# Designing a minibinder against sarcosine oxidase subunit gamma

The target is sarcosine oxidase subunit gamma from Bordetella.

Target sequence: MLNEQKVVSPAPRHESPLTGIGQLLAEHGSPNGEFAVDARPQVGLCIFRASPEDAALHAAVASVMGIRLPLPPNTFTQGADVRAIWLGPDEWMLASAVWPARDMEARLRHALGPGHYSVVDVTSGYTSVTLSGRKAPLVLARGCPLDLSARAFAMGECAQSVCFKAPVIVCAGGSGIYELIIRRSFAEYVMLMLRDAYKPIQQADLRY

Starting binder: MELSPRVRELLEELRRVLEEERDAWPRNERAFVIGQEIVEELDAELEVDAGPYTYIFRRGRLRIEPRRRR

Folding the sequences together gives this model.
């Protein structure tokens, strides 16, 4: 049962820099905004390599993907359809819930032509798990040693870490949203562990 | 700093991973696992230069920065 008149959305709905993640929270959050975890198979995941110094290339990528590749280390950028996650000075993951990797590759090759870059489809190896809700940092902290305080891990930052011993890249979406990029073989296990980690928190919170 | 034989072994494995694995995701993933073991053993932050990068290991986190010229 969905109660759309009672969904109290904070003012950020008009100013969210992470529109795709905000929509995910609205669609998959708990009825009281407490906690949700969802495995959304990425339709496409690509590793993109290119020179960080080629300004024309970066402008062309931004034009066709709707997102600038992040240059600051350990950050990601989010557009309507694509997230670009920094992996190194010349290497990014492009993740999309709507575009297959071959479509992303075709768009990039059409815009960039021949040149010194590469696009590699990695969709079959990875997926994402999204945590949302005001208890999401508490639940994630049960399996992830990353300091999740906003001071230590701000919106727009990403980090290599673990979640219940499975390696992950964690993206801080802000407002209680975290995306974990993880190998497909670990995703179901990690989701079950996160659901189990929420049970004690849920029980304690129900007493108030 | 004097290093235990175990930490020296882990550092050699870490350097090998950082130098030999060309793809960033598996490199960073494996490096994080090894680096966390070193950080835990030393109870200290670790920085390792490899190729064009500096890898900075803290408990629960790996940061990667362009290597500064010296």
């Amino acid at each position: 049962m969905l109660n759309e008149q009672k969904v109290v959305s904070p003012a950020p709905r008009h100013e969210s820099p992470l529109t795709g993640i905000g929509q995910l929270l609205a669609e998959h959050g708990s009825p009281n905004g407490e906690f949700a975890v969802d495995a959304r198979p990425q339709v496409g995941l690509c590793i993109f390599r290119a020179s960080p110094e080629d300004a024309a290339l970066h402008a062309a990528v931004a034009s066709v993907m709707g997102i600038r590749l992040p240059l600051p280390p350990n950050t990601f950028t989010q557009g309507a359809d694509v997230r670009a996650i920094w992996l190194g000075p010349d290497e990014w993951m492009l993740a999309s819930a709507v575009w297959p990797a071959r479509d992303m590759e075709a768009r990039l090759r059409h815009a960039l032509g021949p040149g010194h870059y590469s696009v590699v489809d990695v969709t079959s190896g990875y997926t994402s798990v999204t945590l949302s809700g005001r208890k999401a940092p508490l639940v994630l902290a049960r399996g992830c040693p990353l300091d999740l305080s906003a001071r230590a891990f701000a919106m727009g930052e990403c980090a290599q870490s673990v979640c219940f011993k499975a390696p992950v890249i964690v993206c801080a979406g802000g407002s209680g949203i975290y995306e974990l990029i993880i190998r497909r073989s670990f995703a179901e296990y990690v989701m079950l562990m996160l659901r189990d980690a929420y049970k004690p928190i849920q029980q304690a919170d129900l007493r108030y | 700093m004097e290093l235990s034989p175990r930490v020296r072994e882990l550092l050699e494995e870490l350097r090998r991973v950082l130098e030999e694995e060309r793809d960033a995701w598996p490199r960073n993933e494996r490096a994080f696992v090894i680096g966390q073991e070193i950080v835990e053993e030393l109870d200290a932050e670790l920085e390792v230069d490899a190729g064009p990068y500096t890898y900075i290991f803290r408990r629960g986190r790996l940061r990667i920065e362009p290597r500064r010229r010296r």

All structures and binding outcomes here come from predictions, not measurements.

## The binder's third strand and its neighbors

The binder bearing Arg22Tyr, Asn28Leu and Ile64Glu is predicted to underperform the starting design, which remains the template for further mutations. In the template, Arg22 in the first helix hydrogen-bonds through its backbone to target Arg49, and the loop residue Asn28 bonds to the backbone of target Leu87. Ile64, on the third strand, rests against target Trp86 and makes a backbone hydrogen bond to target Asn74. A carboxylate may suit that greasy spot poorly, but the variant has no reliable modelled pose, and any of its mutations could be responsible.

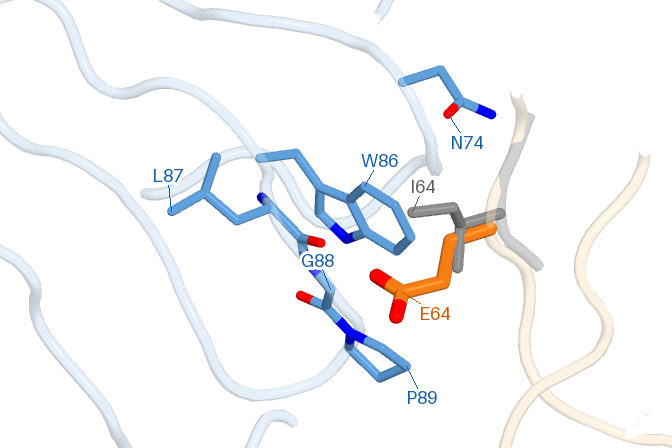
Ile64Glu laid onto the template's pose, with the old side chain gray, the new one orange, and target residues including Asn74 and Trp86 blue. Here and below, any dashes link polar atoms that lie close in one sampled model; the text goes by what most predictions agree on, which may be fewer bonds.

The Glu12Arg, Glu29Gln, Ile64Pro form of the binder is expected to grip the target less tightly. Binder Glu12 has no steady target contact, whereas Glu29, in the second helix, touches target Pro167 and forms a salt bridge with target Arg183. Glutamine gives up that charge, and proline removes a backbone NH from the strand. Either could explain why the model cannot place this variant.

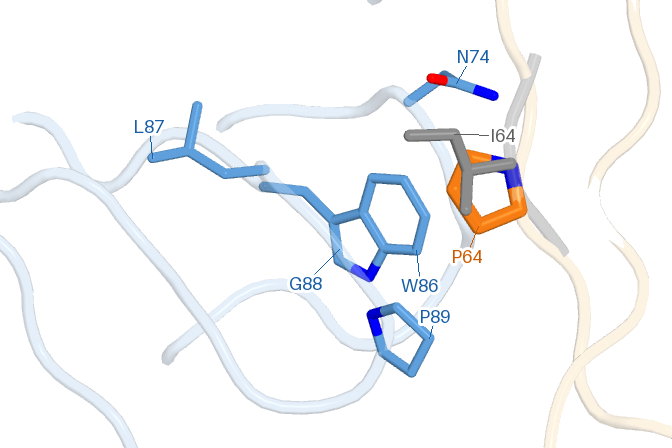
Ile64Pro with target Asn74, Trp86 and Pro89.

Computed for Phe32Arg, Gly60Asn and Leu62Tyr: weaker binding to the target. All three original residues meet the target strand running from Gln160 to Val162. Binder Phe32 lies across it, Gly60 bonds through its backbone to target Ser161, and Leu62 pairs backbone to backbone with target Gln160. Added charge or bulk might disturb this close approach, though the new contacts are too uncertain to tell.

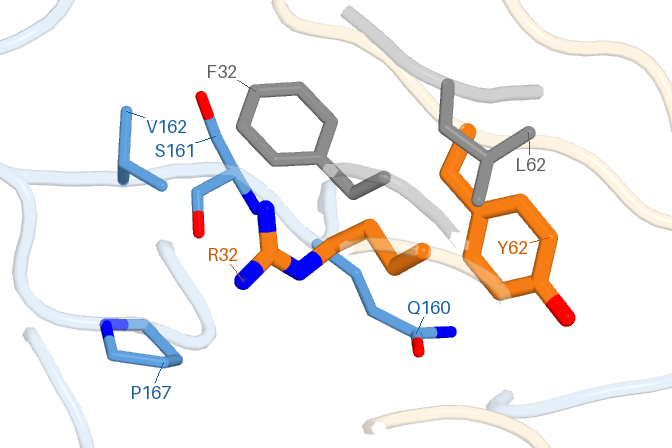
Phe32Arg and Leu62Tyr with target Gln160, Ser161, Val162 and Pro167.

## The loop between the helices and the binder's sheet

What Trp25Pro produces on its own is weaker predicted binding. The template's loop tryptophan nestles against target Met93, Tyr126, Ile169 and Ile181, and also hydrogen-bonds to that tyrosine. Proline offers much less surface and no hydrogen-bond donor, and the variant finds no dependable binding position. With the rest of this sequence unchanged, the loop seems to rely on the indole.

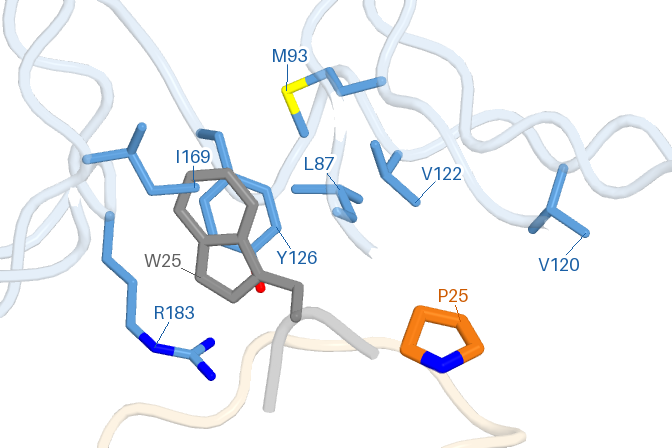
Trp25Pro laid onto the template's pose, with target Met93, Tyr126 and Ile169.

In the Ile64Val variant, modelled recognition of the target is poorer. Valine keeps the branching and hydrophobic character of isoleucine and is just one carbon smaller, yet the docking becomes uncertain. The backbone bond to target Asn74 is still chemically possible, so an altered fit against target Trp86 is a plausible cause in this template.

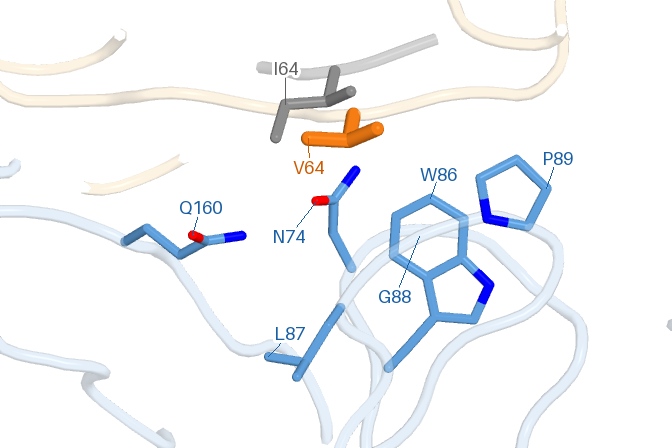
Ile64Val with target Asn74, Trp86 and Gln160.

Predicted affinity after Trp25Leu, Gly60His and Arg61Thr is reduced. Binder Arg61, on the third strand, normally stretches over target Leu146 and Ala159, bonds to the backbone of target Ala152 and pairs with target Glu157. Threonine has neither its reach nor its charge. The variant also shrinks the loop's aromatic side chain and adds a ring near target Ser161. No clear complex emerges, and these effects cannot be separated.

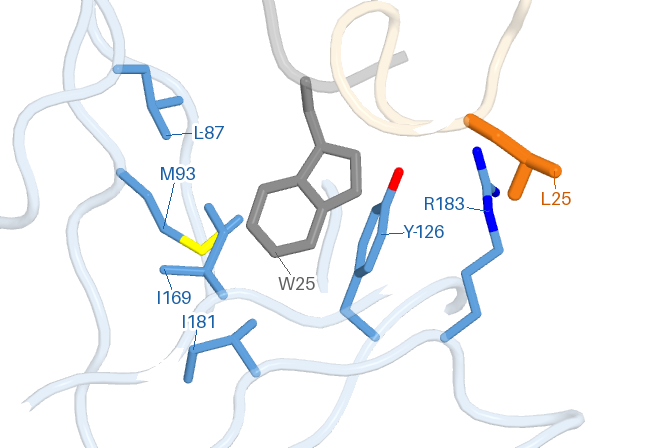
Trp25Leu laid onto the template's pose, with target Met93, Tyr126, Ile169 and Ile181.

The binder bearing Trp25His, Phe32Gln and Arg61Thr is predicted to underperform the template. Besides shortening Arg61, it swaps hydrophobic aromatics for smaller, polar groups where the template faces target Met93 and Val162. Polar groups cost more to take out of water, which may contribute, but there is no trustworthy pose to check this against.

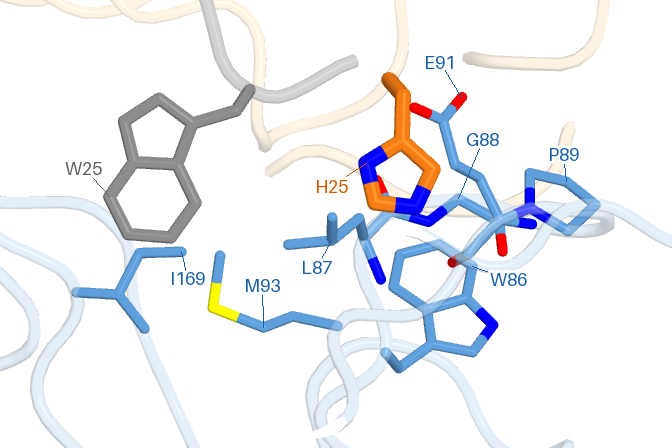
Trp25His laid onto the template's pose, with target Leu87, Met93 and Ile169.

The Tyr53Gln form is expected to hold the target less tightly. Tyr53, on the binder's second strand, leans on target Pro89 and hydrogen-bonds to target Asp90. Glutamine can also donate hydrogen bonds, but it is shorter and has no aromatic face to set against a proline. This mutation alone unsettles the modelled complex, suggesting that the ring or its reach matters.

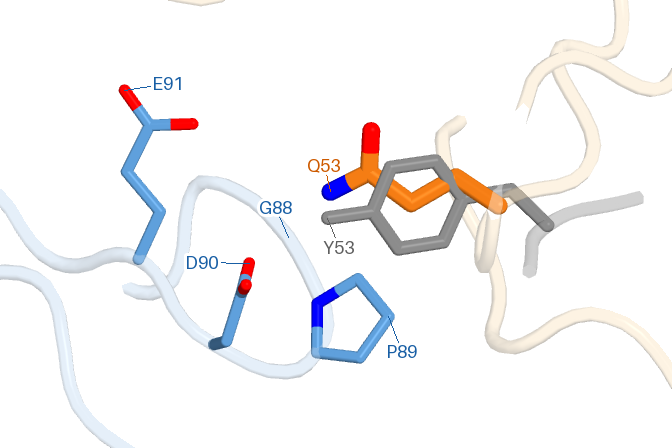
Tyr53Gln with target Gly88, Pro89, Asp90 and Glu91.

For Ala24Tyr, Glu29Ile and Arg63Leu, the computed result is weaker binding. In the template, Ala24 fits against target Leu87 and Glu91, Glu29 pairs with target Arg183, and Arg63 touches target Asn74. Tyrosine may crowd the loop, while the other mutations put hydrocarbon beside polar partners. Both ideas are inferences, since the variant's placement is unresolved.

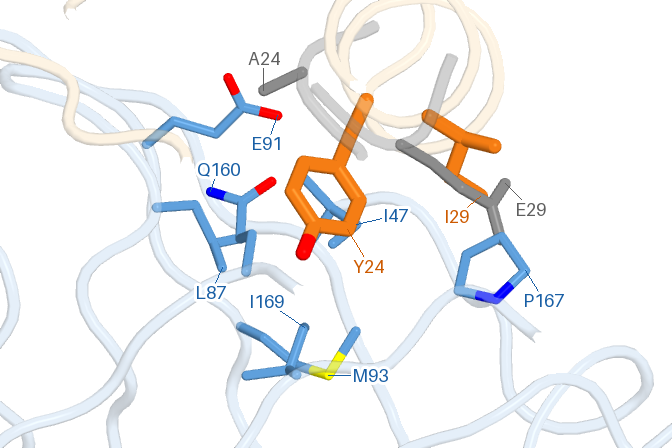
Ala24Tyr and Glu29Ile with target Leu87, Glu91 and Pro167.

What Ile64Leu produces is weaker predicted binding. Leucine matches isoleucine in size but branches one carbon farther out, presenting a different shape to target Trp86. As with valine, the binder loses its well-defined position, so hydrophobicity alone does not appear to be enough here.

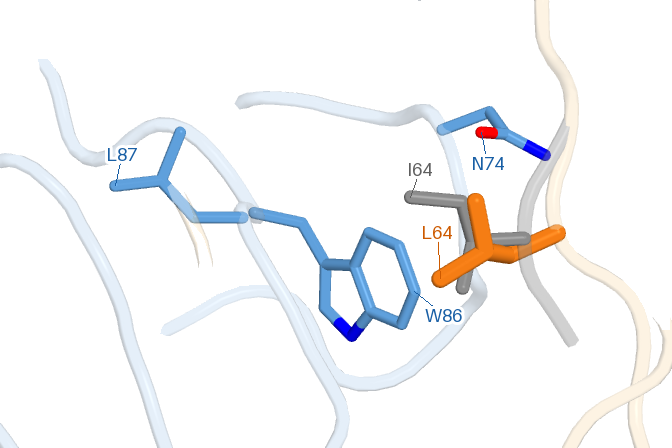
Ile64Leu with target Asn74, Trp86 and Leu87.

In the Trp25Tyr, Asn28Tyr, Leu62Val variant, recognition of the target is predicted to be poorer. Tyrosine keeps binder position 25 aromatic but may not reproduce the indole's fit near target Tyr126. At position 28 it replaces the compact amide that bonds to target Leu87, and valine shortens the side chain lying on target Gln160. The model offers no firm arrangement, so the cause stays open.

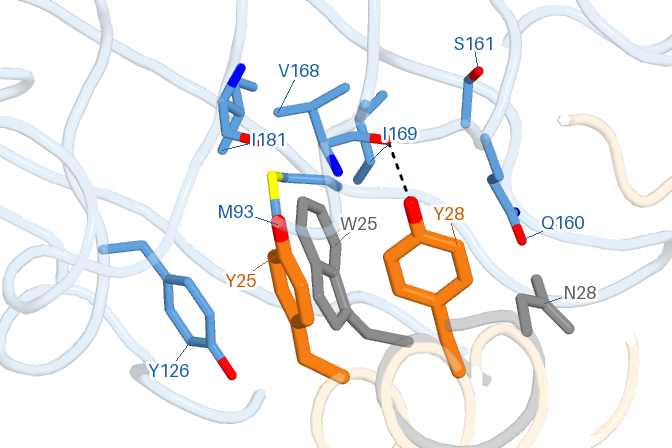
Trp25Tyr and Asn28Tyr with target Met93, Tyr126, Gln160 and Ile169.

## Around target Arg49, Pro89 and Val162

Predicted affinity after Asp23Lys is improved, and this variant becomes the template. Asp23, in the binder's first helix, forms a salt bridge with target Arg49, whereas Lys23 has no lasting target contact. The neighboring loop rearranges its contacts. Binder Ala24 leaves target Glu91 and gains a backbone hydrogen bond to target Arg49, while Trp25 trades its packing against target Met93 and Tyr126 for target Ile47 and Arg49. One reading is that breaking the salt bridge frees the arginine to engage the loop, an arrangement worth more than the charge pair.

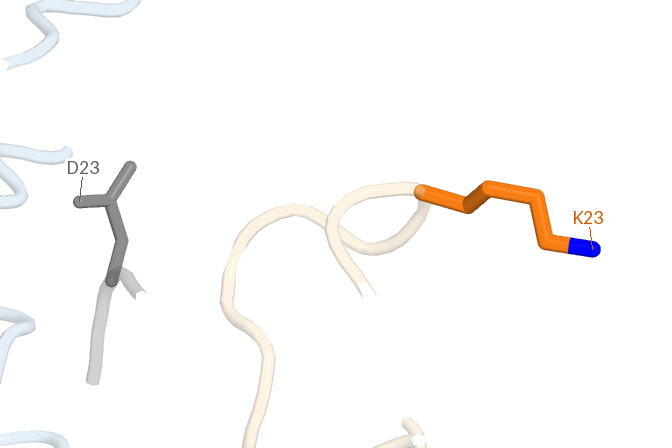
Asp23Lys, with the old binder laid onto the new pose and no target residue near enough to draw.

The binder bearing Arg22His, Tyr55Gln and Gly60Ser is predicted to fall far short of the new template. There, Arg22 only grazes target Arg49, Tyr55 on the second strand sits against target Pro89, and the Gly60 backbone bonds to target Ser161 and Val162. Glycine allows loop conformations that serine adopts less easily, so either strain there or removal of the tyrosine ring could account for the lack of a settled pose.

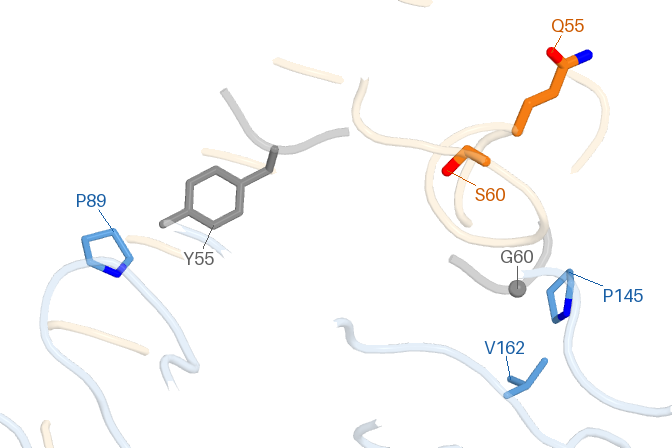
Gly60Ser and Tyr55Gln laid onto the template's pose, with target Pro89, Pro145 and Val162.

The Asn28Met, Tyr55Val, Gly60Ser form is expected to grip the target far less tightly. Methionine cannot replace the asparagine's hydrogen bond to the backbone of target Leu87, and the complex is again poorly defined. This variant and the previous one both lose binder Tyr55 and Gly60, which casts suspicion on those changes without isolating either.

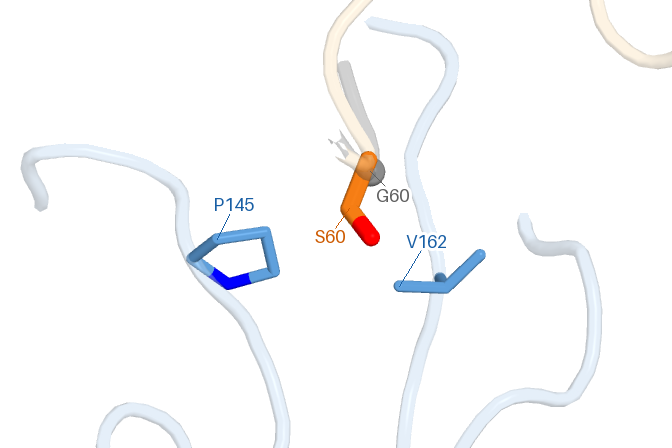
Gly60Ser laid onto the template's pose, with target Pro145 and Val162.

## The second helix and the loop leading into it

Computed for Glu29Gln: much weaker binding to the target. Glutamine is nearly the same size and shape as glutamate but cannot form the salt bridge with target Arg183, and the binder no longer docks convincingly. Because this is the only mutation, it is good evidence that the negative charge matters.

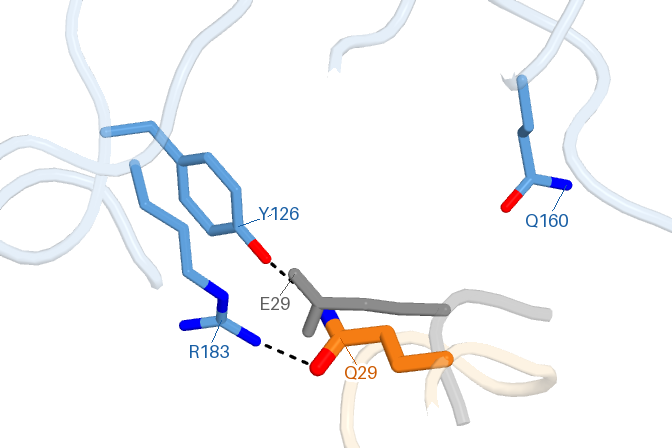
Glu29Gln with target Tyr126, Gln160 and Arg183.

What Trp25Pro, Phe32Val and Ile64Ala produce together is much tighter predicted binding, and all three join Asp23Lys in the template. Before the change, binder Trp25 contacts target Ile47, Arg49 and Val120, with a backbone bond to target Arg183. Pro25 instead sits on target Ile47, Val120 and Val122, an aliphatic patch that suits its compact ring. Binder Val32 keeps the contact with target Ser161 but exchanges target Val162 for Pro167. Binder Ala64 only brushes target Trp86 and Pro89, and its backbone no longer bonds to target Asn74.

Elsewhere, binder Arg27 gains contact with target Glu91 and a backbone bond to target Gln160, Glu29 settles against target Arg183, and Pro26 leaves target Leu87. The smaller side chains may together let the binder seat differently, but none can take individual credit. Trp25Pro alone is unfavorable in the starting design, as are Ile64Val and Ile64Leu, so what these positions need seems to depend on the surrounding sequence.

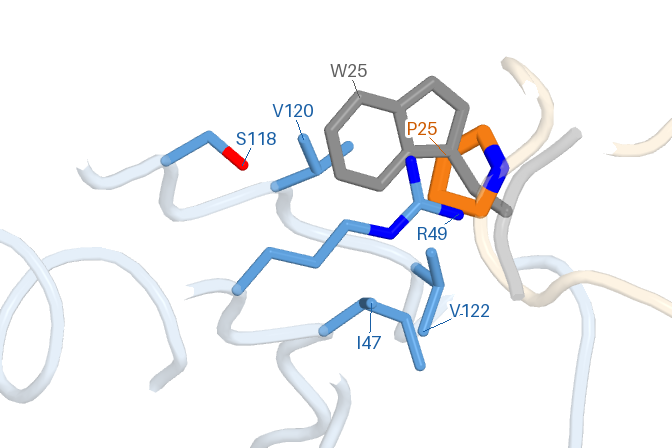
Trp25Pro with target Ile47, Arg49, Val120 and Val122.

In the Asn28Glu, Glu29Ala, Tyr53Gly variant, modelled recognition of the target is far poorer. Binder Asn28 has only a glancing contact with target Gln160 in this template. Glu29, however, lies against target Tyr126, Pro167 and Arg183, hydrogen-bonding to the tyrosine and pairing with the arginine. Alanine removes that carboxylate, and glycine removes the side chain serving target Pro89 and Asp90. No credible pose remains, in line with the earlier single mutations at binder positions 29 and 53.

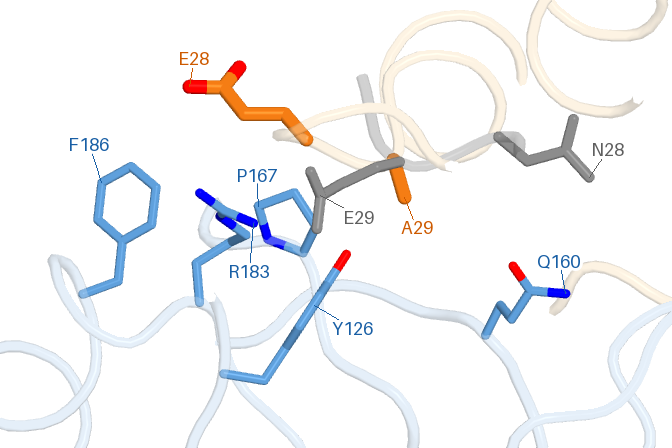
Glu29Ala and Asn28Glu with target Tyr126, Gln160, Pro167 and Arg183.

## The interface as a whole

The best design carries Asp23Lys, Trp25Pro, Phe32Val and Ile64Ala, and is predicted to bind far better than the starting binder.

Final sequence: MELSPRVRELLEELRRVLEEERKAPPRNERAVVIGQEIVEELDAELEVDAGPYTYIFRRGRLRAEPRRRR

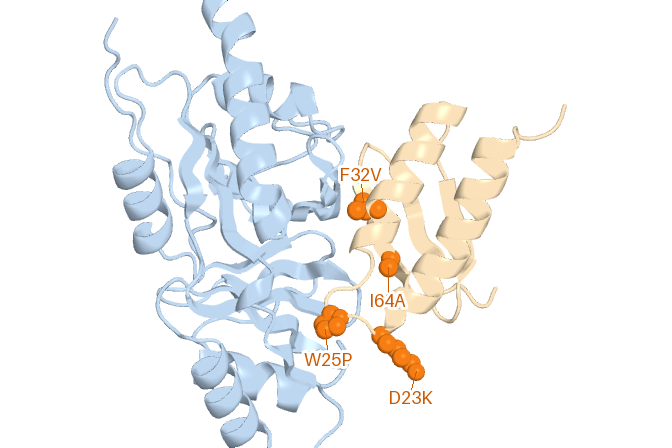
The whole final complex, with the target pale blue, the binder pale orange and the side chains that differ from the start as orange spheres.

The predictions most clearly favor a glutamate at binder position 29, facing target Arg183 and Tyr126, and a tyrosine at position 53, facing target Pro89 and Asp90. Single mutations support both choices.

In the favored loop, binder Pro25 and Pro26 cover the largely hydrophobic patch of target Ile47, Val120, Val122 and Tyr126. The backbone of binder Ala24 engages target Arg49, and binder Arg27 forms a salt bridge with target Asp90, despite lying near the like charge of target Arg49. Lysine is preferred over aspartate at binder position 23, apparently for indirect reasons. Along the second helix, Val32, Val33 and Gln36 cover the surface formed by target Pro145, Ser161, Val162 and Pro167. Small nonpolar residues at binder positions 25, 32 and 64 are supported only as a set, with Lys23 present.

The best design also keeps binder Gly60 and Leu62, whose backbones bond to target Ser161 and Gln160, and the long Arg61 side chain over target Leu146 and Ala159. The case for these is softer, since they are only ever mutated alongside other residues.

The predictions argue against neutralizing binder Glu29 or removing the Tyr53 ring and, more tentatively, against replacing Tyr55 or adding a side chain at Gly60. They favor compact hydrophobic groups fitted together around a preserved salt bridge to target Arg183.